The target is a cupin domain-containing protein from Alphaproteobacteria.

Target sequence: MSVRPRPPFIAHYSDLLKPYEREPVGMQGAGARFGQHFGLSRIGINLEVLPPGNRSSHPHAESREEEFVYILQGTPDVWVDGELYPLEPGDGVGFPAGTGIAHSFLNNSDADVHLLIVGEHQVEGNQLYYPLNPERMDLFRRRGRAWDDGPRNELGPHDGNARAGTRK

Starting binder sequence: MSSFEDELEKIAEELREEVNSELGDEILEAIENGEVNAEEIFKLIDEYGFEEETDEYADKFFDVLFSVV

Every structure and outcome here is a computed prediction, and none has been tested by experiment.

Round one tried Ser2Glu, which scored level with the starting design. In the binder's N-terminal loop, serine had only brushed the target's Lys18, and glutamate brushed its Gln36 instead. Neither made a substantial contact, so the starting design remained the incumbent.

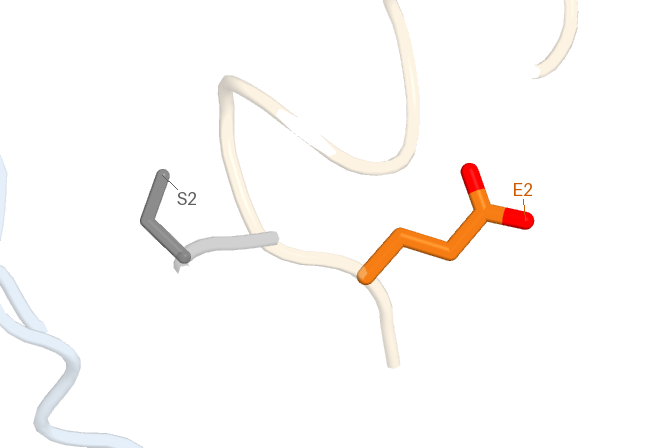
Ser2Glu, with the old binder laid onto the new pose, the old side chain gray and the new one orange; target residues, blue in the close-ups, are too distant to appear here. Only one of the repeated predictions is pictured each time, with dashes for its possible hydrogen bonds; the discussion ignores those that don't recur across predictions.

Round two moved one position along with Ser3Phe, and predicted affinity increased. Serine had merely grazed the target's Lys18 and Gln36. Phenylalanine lay against its Tyr20, Gly31 and Arg33, and made a backbone-to-backbone hydrogen bond with its Pro19. The ring probably gave this loop a broad surface to rest on the target. This design became the incumbent.

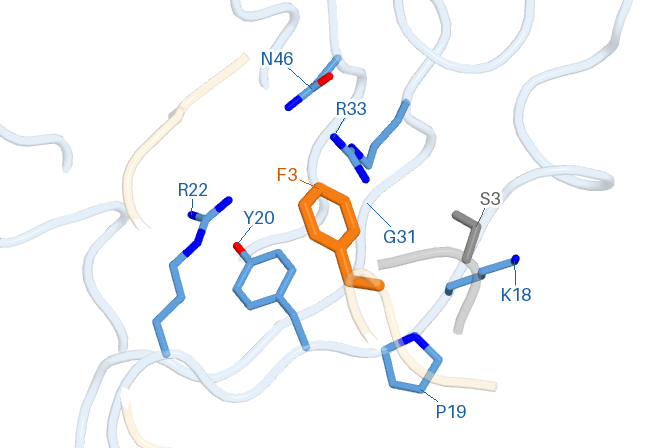
Ser3Phe, with the old binder laid onto the new pose, among target residues including Pro19, Tyr20, Gly31 and Arg33.

Round three combined Phe3Tyr, Phe62Trp, Ser67Gln and Val69Tyr, and scored far below the incumbent. No reliable binding pose emerged. Phe62, in the binder's fourth helix, had sat against the target's Phe140, Arg143 and Arg145, and the terminal Val69 against its Gly44, Asn46, Ile117 and Gly119. All four side chains grew, so crowding was plausible, though no single swap could be blamed.

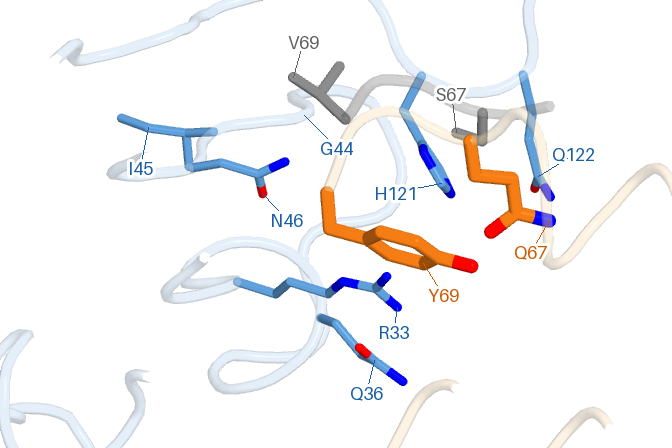
Val69Tyr and Ser67Gln, with target residues including Gly44, Asn46, His121 and Gln122.

With Glu7Arg in round four, predicted affinity decreased. Glu7, in the binder's first helix, had formed a salt bridge with the target's Arg33. The variant could not be placed with confidence, but reversing the charge presumably turned that attraction into repulsion.

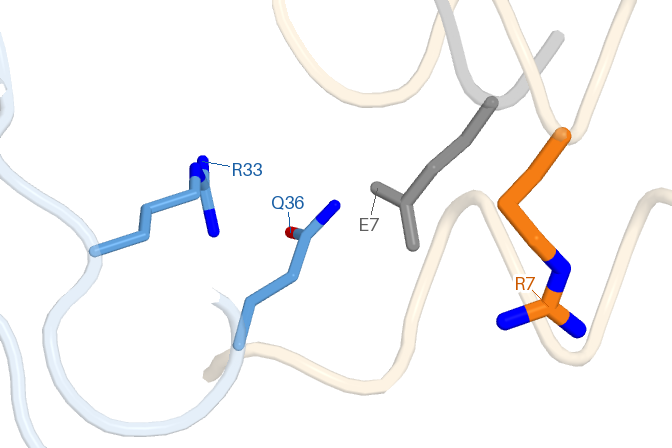
Glu7Arg beside the target's Arg33 and Gln36.

Round five added a hydroxyl to the fourth helix through Phe66Tyr, and scored below the incumbent. Tyrosine met the same target residues as phenylalanine had: Arg136, Leu139 and Phe140. Elsewhere, the binder's Asp6 lost its salt bridge to the target's Lys18, and its Asp63 came away from the target's Gln122. The hydroxyl may have nudged the whole binder, although the local contacts did not explain the decline.

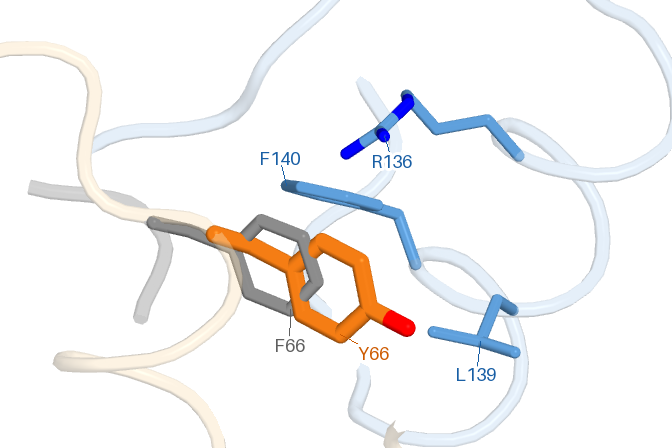
Phe66Tyr with the target's Arg136, Leu139 and Phe140.

Round six made the same chemical change one helical turn earlier, Phe62Tyr, and predicted affinity decreased sharply. Phenylalanine had nestled among the target's Phe140, Arg143 and Arg145, whereas the tyrosine variant had no dependable pose. The site seemed to have little tolerance for extra bulk or polarity, which would also fit the tryptophan in round three.

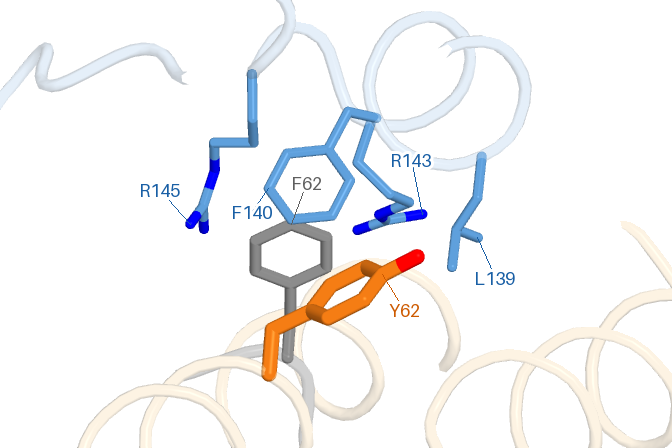
Phe62Tyr, with the variant laid onto the earlier design's pose, near the target's Leu139, Phe140, Arg143 and Arg145.

Asp55Leu, in round seven, scored far below the incumbent. From the fourth helix, Asp55 had held the target's Arg143 through a salt bridge and a hydrogen bond involving backbone. Leucine has a similar branched shape but no charge, and the missing salt bridge was the likeliest reason that no convincing complex formed.

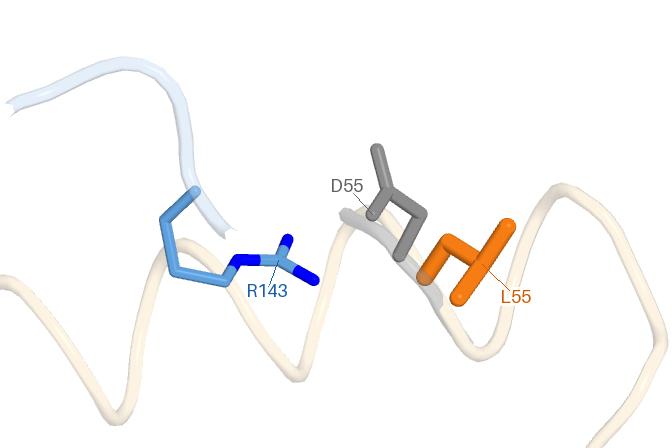
Asp55Leu next to the target's Arg143.

Round eight brought together Asp6Glu, Glu7Leu, Asp46Met and Ala58Ile, for a large decrease in predicted affinity. The binder's Asp6, Glu7 and Asp46 had paired with the target's Lys18, Arg33 and Arg142 respectively, while its Ala58 had scarcely reached the target's Arg143. Two of those acids became hydrophobic, which probably mattered, but the pose was too uncertain to show new contacts.

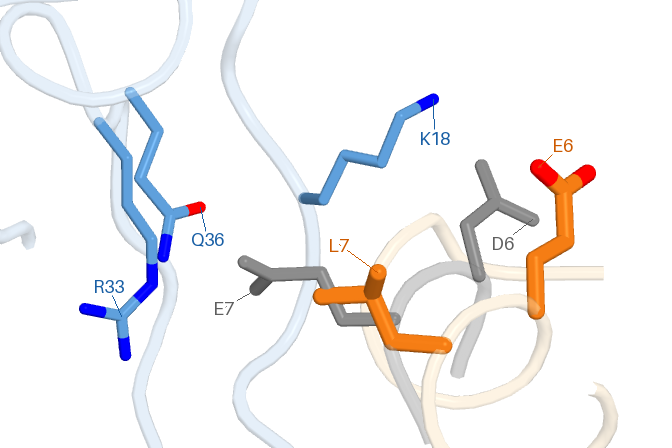
Glu7Leu and Asp6Glu with the target's Lys18, Arg33 and Gln36.

In round nine, Asn37Gln, Glu39Gln, Asp46Lys and Val69Pro together scored well below the incumbent, with no trustworthy pose. Asn37 had made no lasting contact, but Glu39 and Asp46, in the binder's third helix, had formed salt bridges with the target's Arg136 and Arg142. One charge was now neutralized and the other reversed. Proline also altered the tail, where Val69 had made a backbone hydrogen bond to the target's His121. Any of these changes could have contributed.

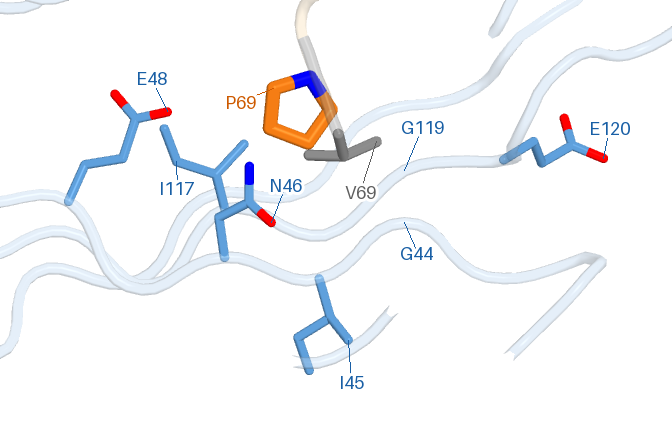
Val69Pro among target residues including Gly44, Asn46, Ile117 and Gly119.

Round ten tested Phe50Trp, Asp55Gln, Phe62Gln and Val68Leu, and predicted affinity decreased steeply. The binder's Phe50 had only skimmed the target's Arg143, and its Val68 had made a backbone hydrogen bond to the target's Asn46. With no credible new pose, the main suspects were the two glutamines, which removed both the acid and the ring that had engaged Arg143.

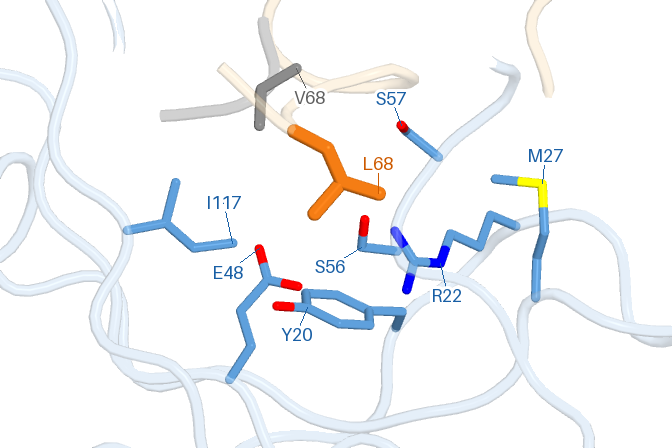
Val68Leu with target residues including Tyr20, Glu48, Ser56 and Ile117.

Round eleven's single swap, Glu39Asn, scored below the incumbent. Glutamate had been in a mixed setting, forming a salt bridge with the target's Arg136 while lying close to the like charge of its Glu23. Asparagine escaped that repulsion but lost the bridge, keeping only a faint touch on the target's Leu139. It was probably too short to offer anything in exchange.

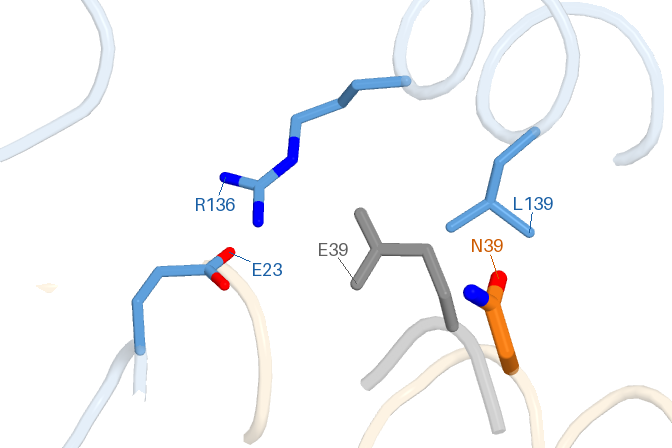
Glu39Asn near the target's Glu23, Arg136 and Leu139.

Predicted affinity decreased greatly with Asp59Pro in round twelve. The binder's Asp59 had formed salt bridges with the target's Arg143 and Arg145, and the variant found no settled pose. Proline removed the charge and, lacking a backbone amide hydrogen, may also have distorted the fourth helix. The two effects could not be separated.

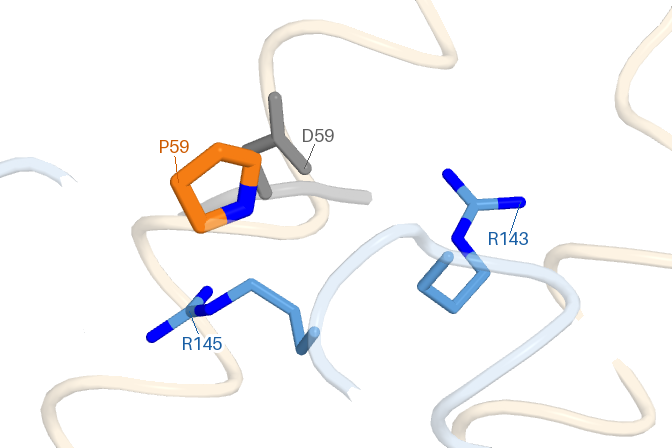
Asp59Pro beside the target's Arg143 and Arg145.

Round thirteen grouped Phe4Tyr, Asp59Lys, Asp63Met and Ser67Arg, and it too scored far below the incumbent. The binder's Phe4 and Ser67 had made only glancing contacts, but its Asp59 and Asp63 had both paired with the target's Arg145. Removing two negative charges and adding two positive ones likely suited this arginine-rich surface poorly, though the pose was too doubtful to confirm it. The incumbent was still the design from round two.

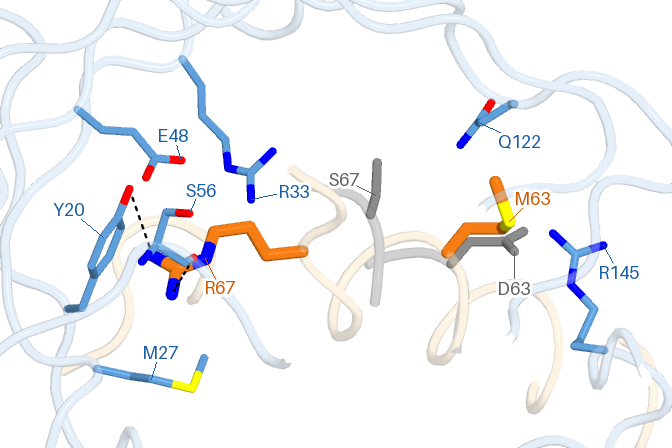
Ser67Arg and Asp63Met with target residues including Arg33, Glu48, Gln122 and Arg145.

Round fourteen combined Phe4Asn, Ile11Leu, Val36Glu and Glu39Met, and predicted affinity increased. Where Phe4 had just grazed the target's Arg33, asparagine formed a hydrogen bond with its Gln36. Position 11 had no steady target contact before or after. Neither had the binder's Val36, but glutamate in that loop reached the target's Tyr20 and Glu21, hydrogen bonding to the latter's backbone.

Met39 gave up the salt bridge, as asparagine had, but its longer, nonpolar side chain lay along the target's Glu135, Arg136 and Leu139. Elsewhere, the binder's Met1 settled against the target's Arg33 and Asn46, and its Lys43 paired with the target's Glu135. The Glu7 salt bridge and Asp63's packing against the target's Gln122 disappeared. The credit belonged to the four swaps as a set, and all passed into the new incumbent.

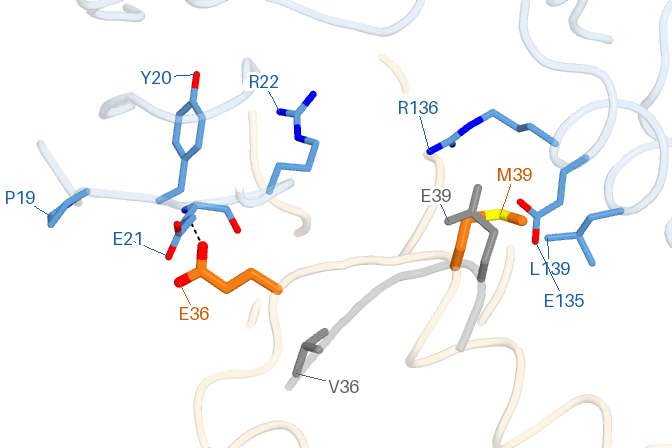
Glu39Met and Val36Glu with target residues including Tyr20, Glu21, Glu135, Arg136 and Leu139.

Round fifteen introduced Ala38Pro, which scored above that incumbent and replaced it. Alanine had made no persistent contact, and proline only lightly touched the target's Arg22 and Arg136. Meanwhile, the binder's Ser2 gained a hydrogen bond to Arg22, and its Met1 left the target's Arg33. Position 38 sat at the start of the third helix, where proline is often comfortable, so the benefit may have come from steadying the backbone.

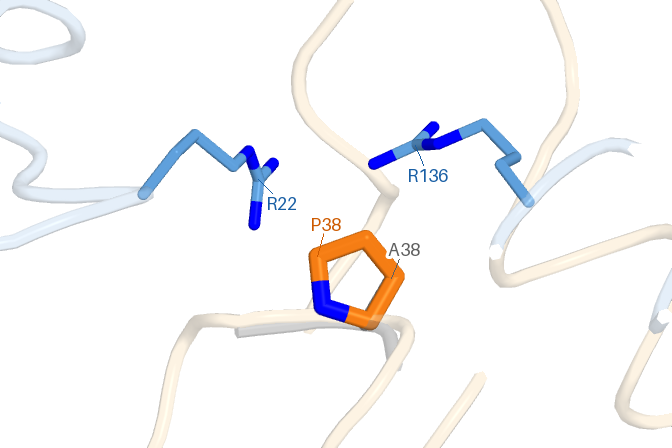
Ala38Pro with the target's Arg22 and Arg136.

Round sixteen tried Phe3Leu, Asn4Leu, Phe62Trp and Val64Ser, and predicted affinity decreased heavily, with no clear pose. By then, the binder's Phe3 rested on the target's Arg22, and its Asn4 was hydrogen bonded to the target's Gln36. Leucines offered neither the ring nor the amide. Val64 had hardly met the target, but Phe62 had been surrounded by the target's Leu139, Phe140, Arg143 and Arg145. Given round six, tryptophan was a reasonable suspect, though it was never tested alone.

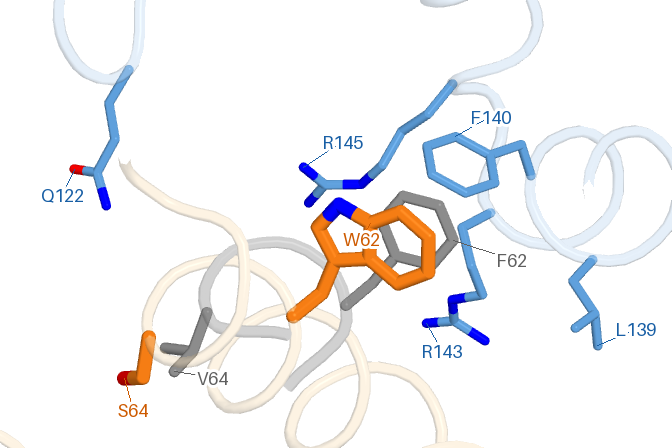
Phe62Trp and Val64Ser with the target's Gln122, Leu139, Phe140, Arg143 and Arg145.

In round seventeen, Phe42Met scored below the incumbent. From the third helix, phenylalanine had spanned the target's Leu139 and Arg143, while methionine reached only Leu139. The binder also lost Ser2's hydrogen bond to the target's Arg33, Phe3's packing against its Arg22 and Phe66's against its Arg136. The rigid ring seemed to seat the binder better than a flexible chain could.

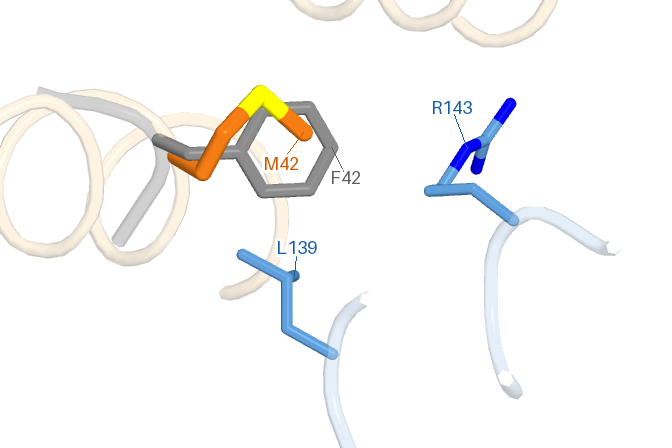
Phe42Met beside the target's Leu139 and Arg143.

The best design overall was therefore the one from round fifteen, carrying Ser3Phe, Phe4Asn, Ile11Leu, Val36Glu, Ala38Pro and Glu39Met. It scored far above the starting design, and its interface was predicted with confidence.

Final binder sequence: MSFNEDELEKLAEELREEVNSELGDEILEAIENGEENPMEIFKLIDEYGFEEETDEYADKFFDVLFSVV

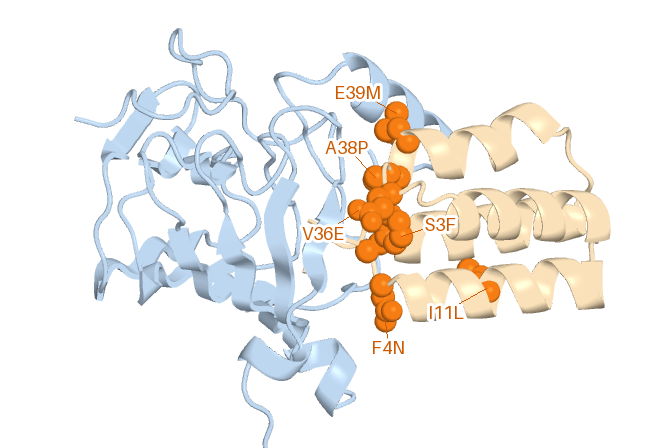
The whole final complex, with the target pale blue, the binder pale orange and the side chains that differ from the start as orange spheres.

So what did this target want from a binder? The predictions favored a core of phenylalanines at binder positions 42, 62 and 66, covering the target's helical patch around Leu139 and Phe140, with Met39 alongside. Around that core they favored aspartates at 46, 55, 59 and 63, facing the target's Arg142, Arg143 and Arg145. The evidence was most direct for Asp55, as Asp46 and Asp63 were only changed in groups.

Beyond the core, they favored phenylalanine at binder position 3 and proline at the start of the third helix. Polar side chains at 4 and 36, supported only as part of a set, added hydrogen bonds to the target's Gln36 and Glu21. The binder's tail kept its valines, with Val68 against the target's His60, Glu62 and Leu128, and Val69 against its strands around Gly44 and Ile117.

The predictions argued against tyrosine at binder positions 62 and 66, methionine at 42, a short polar side chain at 39 and proline within the fourth helix. They also disfavored stripping the acids from that helix, or placing positive charges opposite the target's arginines.